Interviewer: The target is ferritin from Schleiferiaceae, possibly a single domain of it: MIVESLEKLFNQQITVENAASTDYLKLAVWCASNGFDGASKFFFKQSDEERGHMLKLVHYLLEREGKVVIEPSKNQEQKIEGIFDVLQAFYHNELNVTKSVNALVSAATAAGDYGALQFLQWYVQEQHEEETQARSLIEKANLIGREGPYKYLIDQMLADAAAE

The starting design is an 86-residue minibinder: GYTPAEQERIDILRRALRAWNAIDRIDRRMRRALFRSRRRNRRNGTSPADARRDDRRIRRRYRRKSRPYRRKKLRLLARANAVENQ

Here is the predicted structure of the unmutated complex.
Amino acid sequence: MIVESLEKLFNQQITVENAASTDYLKLAVWCASNGFDGASKFFFKQSDEERGHMLKLVHYLLEREGKVVIEPSKNQEQKIEGIFDVLQAFYHNELNVTKSVNALVSAATAAGDYGALQFLQWYVQEQHEEETQARSLIEKANLIGREGPYKYLIDQMLADAAAE
Amino acid sequence: GYTPAEQERIDILRRALRAWNAIDRIDRRMRRALFRSRRRNRRNGTSPADARRDDRRIRRRYRRKSRPYRRKKLRLLARANAVENQ
């Protein structure tokens, strides 16, 4: 049985993960509309993965006999003018999700809910992977350069990341 | 179209990025191995000293695997920089 205060925070995390899925779908659409087919493929995949993260929380809360509440997401408008803005948006979105996961871990600790703490370790590790990937993509894009004949190489980099 | 220098730099960077991707894949496998090892050690009540020893063994194994790609990446990046400065 999960305490109500933690149940509420689990539901907030469900909303955060759903918002992340929507955010990455928006990035995928922007990429497709602007000639970045590889980047689009990458962010369609990221969107699907975030939906999976949301559903994993939903299933866990149901297993704990908690009440699941599905609410509309609130997404910030992001001004995307180029592929570097897309990569920065990806990184910043992942940092925000990590912040939310850490808050949920802190709440589980305060509640002494060790089952929830064990469950949440997957999310802690997943966020480390997501942040690492987002940083690496920015580092690689910076190496390639912002200007000149390189945009297809950045797009190929993202296509390759999607294929792994 | 690209100038010959631009095309040479692009070709070198493509190769460097492939080596860098290999490093990232090996590092990810290392982190997954560490996660599984730490979870198993927690379940089995492994001592902190033995858990740290397991971590070091895993890190050494994967660093050995990524070392040739790290060297290749460094060589190729130096070449790309030399082409840009011509």

Designer: All structures and binding outcomes here come from calculation, not from laboratory measurement.

Interviewer: The first variant combines W20D and L77M. What do the original residues touch?

Designer: W20, in the binder's first helix, lies against the target's E139, K140 and L143, and L77, in its second helix, also meets L143. The predicted effect is strongly negative. M77 still reaches L143, but D20 keeps only K140, and the binder's L13 loses L143 too. Replacing a broad ring with a small charged group probably uncovers that leucine, though the methionine may share the blame. The starting design remains the reference, our basis for comparison.

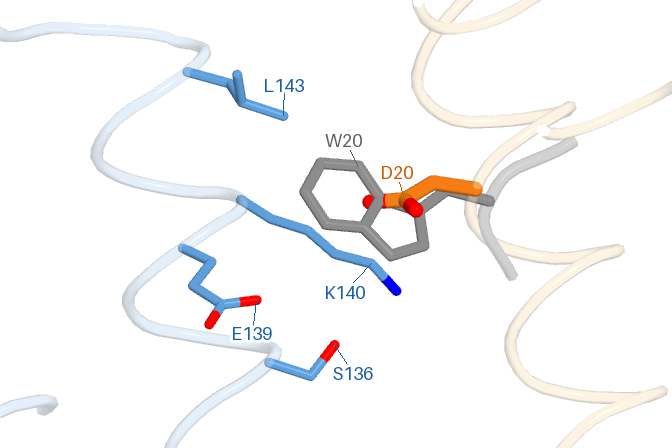
W20D beside target residues S136, E139, K140 and L143, with the old side chain gray, the new one orange and the target's residues blue. Dashes in these pictures mark polar contacts in a single prediction; only those that persist from model to model count as bonds in the text.

Interviewer: What about R39A?

Designer: R39, farther along the first helix, has no lasting contact with the target. The predicted effect is neutral. Alanine makes no contact either, so the long charged side chain seems dispensable. The reference stays.

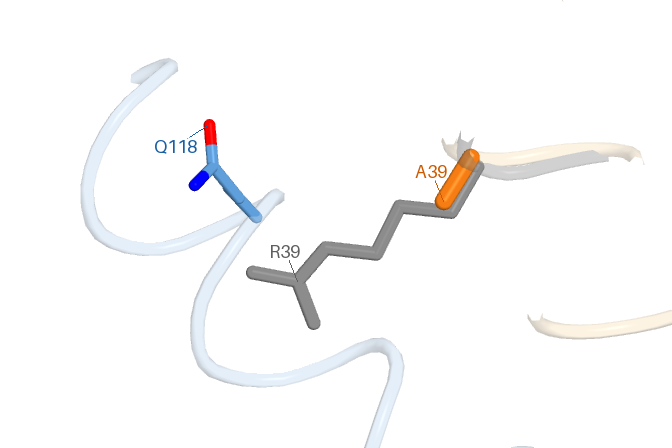
R39A, with the target's Q118.

Interviewer: And L17M?

Designer: L17, in the first helix, rests against the target's K140 and I144. The edit is predicted to weaken binding and is dropped. Methionine touches the same residues, so the contacts don't explain the loss. Its flexible, unbranched chain may fit less snugly than leucine.

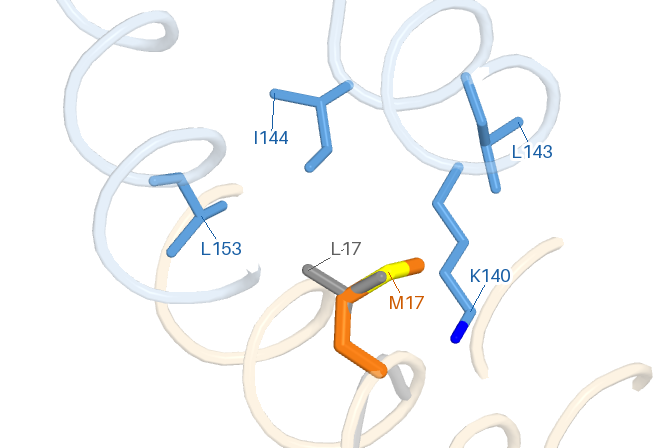
L17M among the target's K140, L143, I144 and L153.

Interviewer: How does L13V fare?

Designer: L13 sits a helical turn earlier, against the target's L143 and L153. The calculation favors valine, and this variant becomes the reference. V13 keeps L143 and gives up L153, while the binder's R14 picks up L153, its L17 reaches L143 and its Y2 meets G148. A shorter hydrophobic side chain may let the neighbors settle closer to the target.

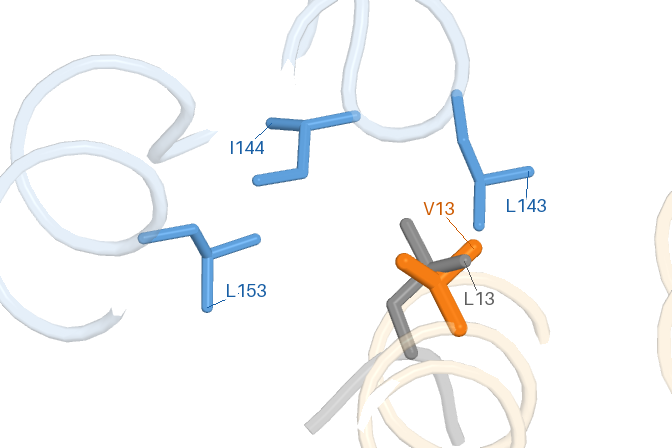
L13V with the target's L143, I144 and L153.

Interviewer: Next come I23V and R32Q together.

Designer: Both positions are in the first helix, and neither holds a contact with the target. The predicted effect is positive, so both edits join L13V in the reference. The new residues don't engage the target either, which leaves the gain unexplained, and neither edit can be credited alone.

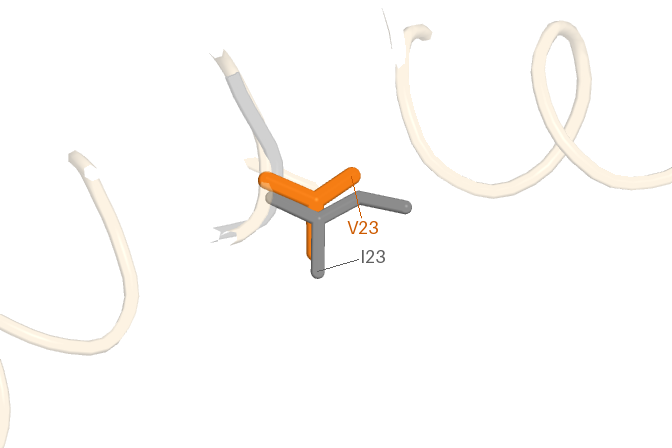
I23V, with no target residue near enough to draw.

Interviewer: What happens with R28K plus R39M?

Designer: In the first helix, R28 forms a salt bridge with the target's E164, while R39 is free of it. The calculation is indifferent to this pair, and the reference stands. K28 loses the bridge and only grazes the target's E129, and M39 just brushes Q118. Neither looks like a substantial new interaction.

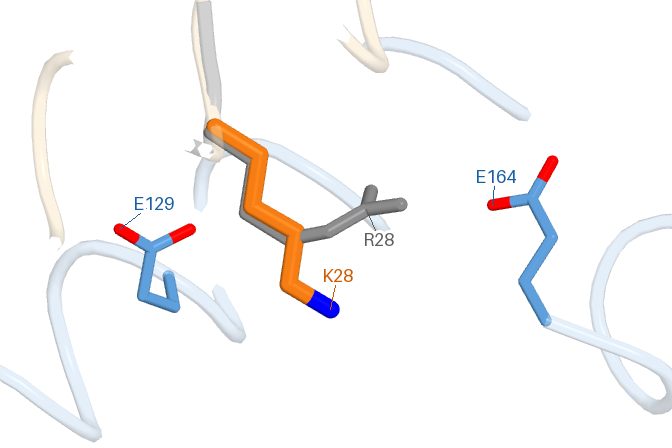
R28K, paired here with R39M, beside the target's E129 and E164.

Interviewer: And R28K alone?

Designer: This isolates the arginine that pairs with the target's E164. Predicted binding is essentially unchanged, so the edit isn't kept. Lysine again trades the bridge for a faint touch on E129. E164 is at the chain's end, where mobility may make a salt bridge worth little.

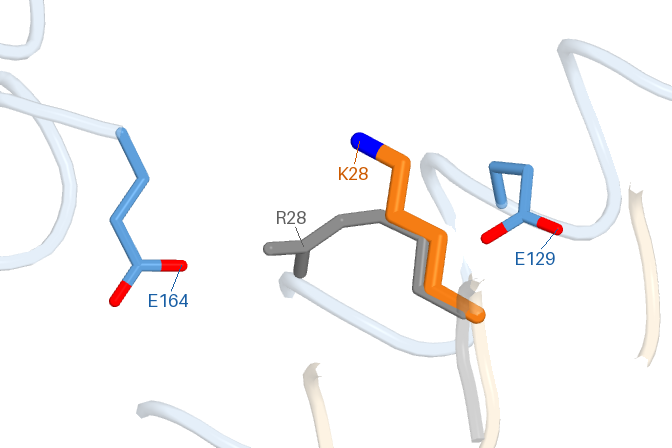
R28K alone, with the target's E129 and E164.

Interviewer: What does R9Q do?

Designer: R9, early in the first helix, hydrogen-bonds to the backbone of the target's L143. The edit is heavily disfavored by the calculation and is left behind. Q9 finds no stable partner. Arginine's reach suits exposed carbonyls near the end of a target helix, and in this variant the shorter glutamine apparently falls short.

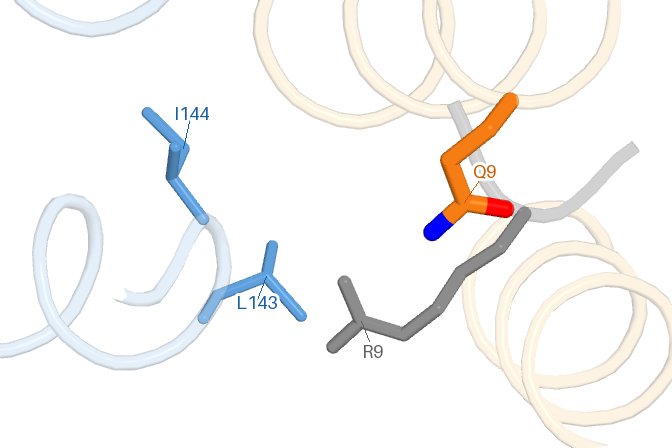
R9Q near the target's L143 and I144.

Interviewer: How about A22V?

Designer: A22 is in the first helix, clear of the target. The calculation sees no real difference, and the reference holds. Valine stays clear as well, so its extra bulk presumably has nothing to act on.

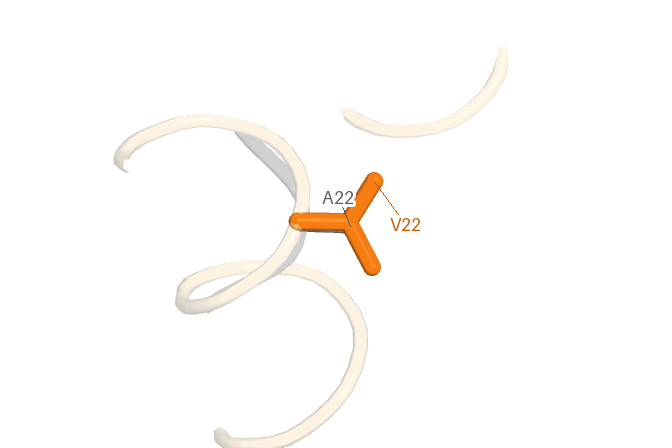
A22V, with no target residue close enough to show.

Interviewer: Now R28K comes with R56A.

Designer: R28 has its bridge to the target's E164, and R56, in the second helix, lies off the interface. The predicted effect is again neutral, so neither is adopted. K28 skims E129 as before and A56 touches no target residue, suggesting that neither arginine is essential.

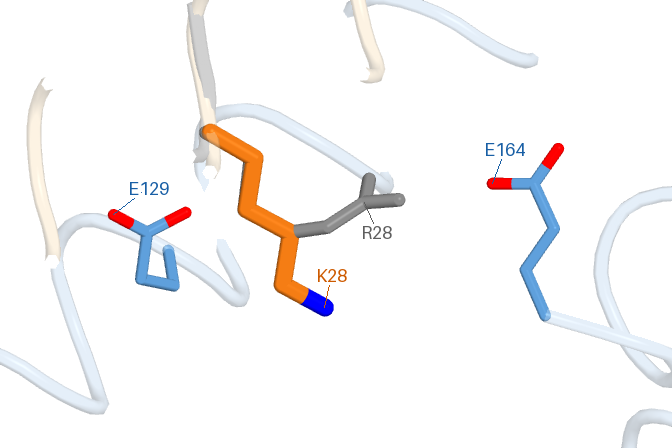
R28K, paired here with R56A, near the target's E129 and E164.

Interviewer: What about R31F?

Designer: R31, in the first helix, lies along the target's E129 and forms a salt bridge with it. This edit is predicted to weaken binding greatly, and arginine stays. F31 meets the target's H128 instead, and the binder's V13 loses a contact the reference has with I144. A neutral ring cannot pair with glutamate, and the distant loss hints that the helix shifts.

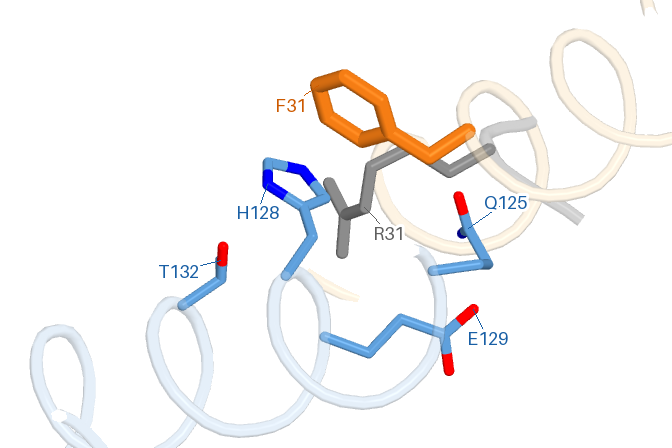
R31F with the target's Q125, H128, E129 and T132.

Interviewer: And R67A?

Designer: R67 belongs to the second helix and doesn't engage the target. The prediction hardly moves, nor does the reference change. Alanine is equally uninvolved, which fits a position outside the interface.

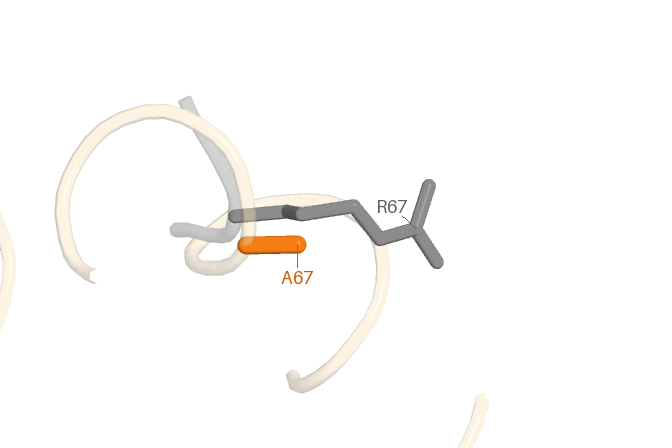
R67A, with no target residue within drawing distance.

Interviewer: The next variant is W20V.

Designer: That replaces the tryptophan spanning the target's E139, K140 and L143. The calculation strongly disfavors it, so W20 remains. Valine retains only K140. The binder's R31 gains H128 and T132, and its K73 forms a salt bridge with E139, but these evidently don't compensate. Aspartate lost the same contacts, so the position likely needs a broad side chain, and hydrophobicity alone is not enough.

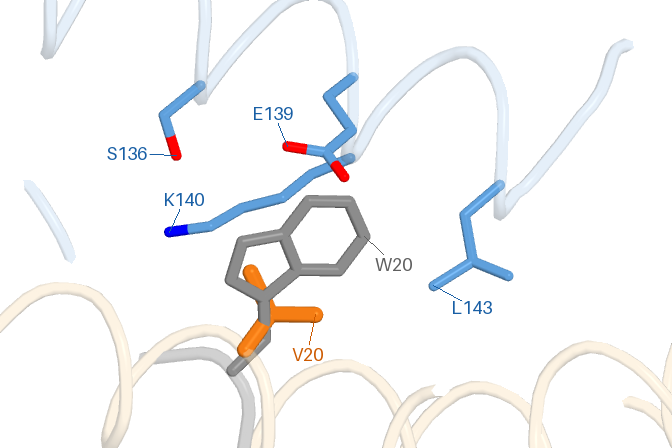
W20V beside the target's S136, E139, K140 and L143.

Interviewer: What comes of L77V?

Designer: L77 reaches from the second helix to the target's L143. The edit is predicted to strengthen binding and enters the reference. V77 still touches L143, while the binder's L17 no longer does. A compact side chain may ease crowding around that leucine, but the contacts give no clear explanation.

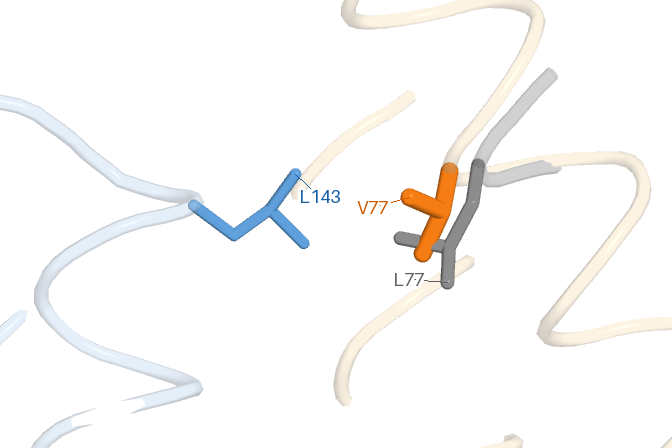
L77V next to the target's L143.

Interviewer: Suppose R9Q is combined with R42Q.

Designer: In the current reference, R9 hydrogen-bonds to the backbone of the target's L143 and I144, and R42, in the first helix, only grazes Q121. The predicted effect is neutral, and neither edit is carried forward. Q42 leaves the target, but this time Q9 bonds to the I144 backbone and lies against P149. The binder's E6 gains P149 and its I10 and V13 gain L153, while Y2 loses G148 and V13 loses L143 and I144.

Interviewer: Why does that differ from R9Q alone?

Designer: This end of the binder seems to reseat so that glutamine can reach the backbone. Both R42Q and L77V are new since then, so the difference can't be assigned to either.

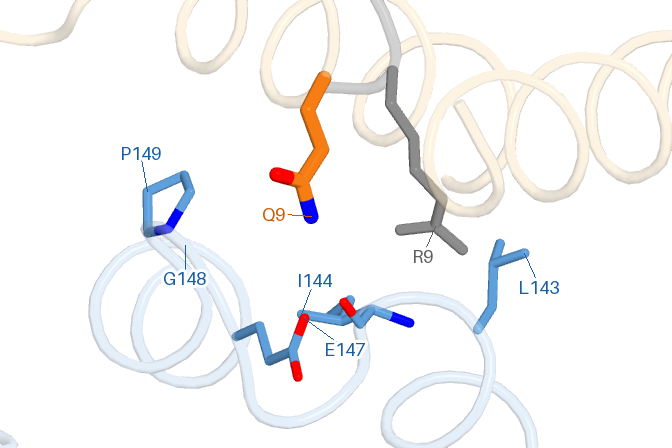
R9Q, paired here with R42Q, near the target's L143, I144, E147, G148 and P149.

Interviewer: And R14E?

Designer: R14, in the first helix, leans against the target's L153. Predicted binding stays about level, and the reference is kept. Glutamate makes the same contact despite its opposite charge, so the carbon stretch of the side chain probably matters more than its tip.

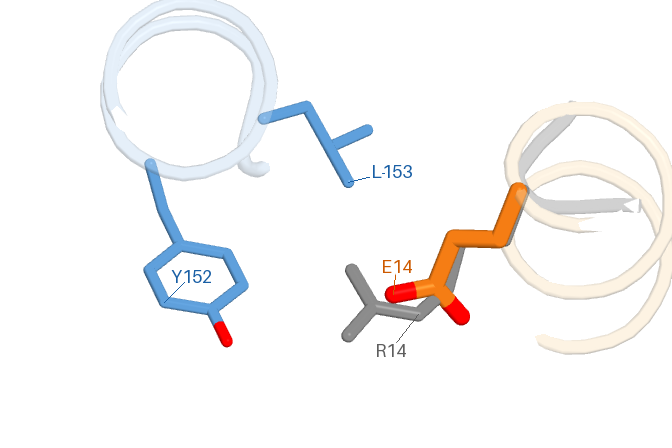
R14E with the target's Y152 and L153.

Interviewer: Which design comes out best overall?

Designer: The one carrying L13V, I23V, R32Q and L77V. The calculation favors it by a wide margin over the start, and its interface is predicted with confidence. Its sequence is: GYTPAEQERIDIVRRALRAWNAVDRIDRRMRQALFRSRRRNRRNGTSPADARRDDRRIRRRYRRKSRPYRRKKLRLVARANAVENQ

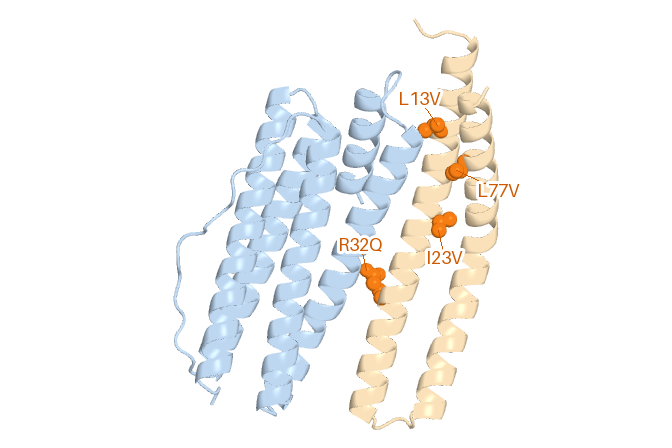
The whole final complex, with the target pale blue, the binder pale orange and side chains that differ from the start as orange spheres.

Interviewer: So what does this target want from a binder?

Designer: The predictions favor a long helix with hydrophobic side chains over the target's L143 and I144 and the stem of K140. On the binder, that means broad tryptophan at 20, leucine rather than methionine at 17, and compact valine at 13 and at 77 in the second helix.

They also favor polar anchors on either side: arginine at 31 against the target's E129, and a donor at 9 that reaches the backbone around L143 and I144, where arginine is more dependable than glutamine. The binder's N21 and D24 pair with the target's K140, D24 also with S136, and R25 with E164. At the edges, its Y2 and I10 cover P149 and its F35 meets Q125. No variant tests those residues.

Binder positions 14, 22, 28, 39, 56 and 67 tolerate the substitutions tried. The predictions argue most firmly against a small residue at 20, a neutral ring in place of the charge at 31, and leaving position 9 without its backbone hydrogen bond.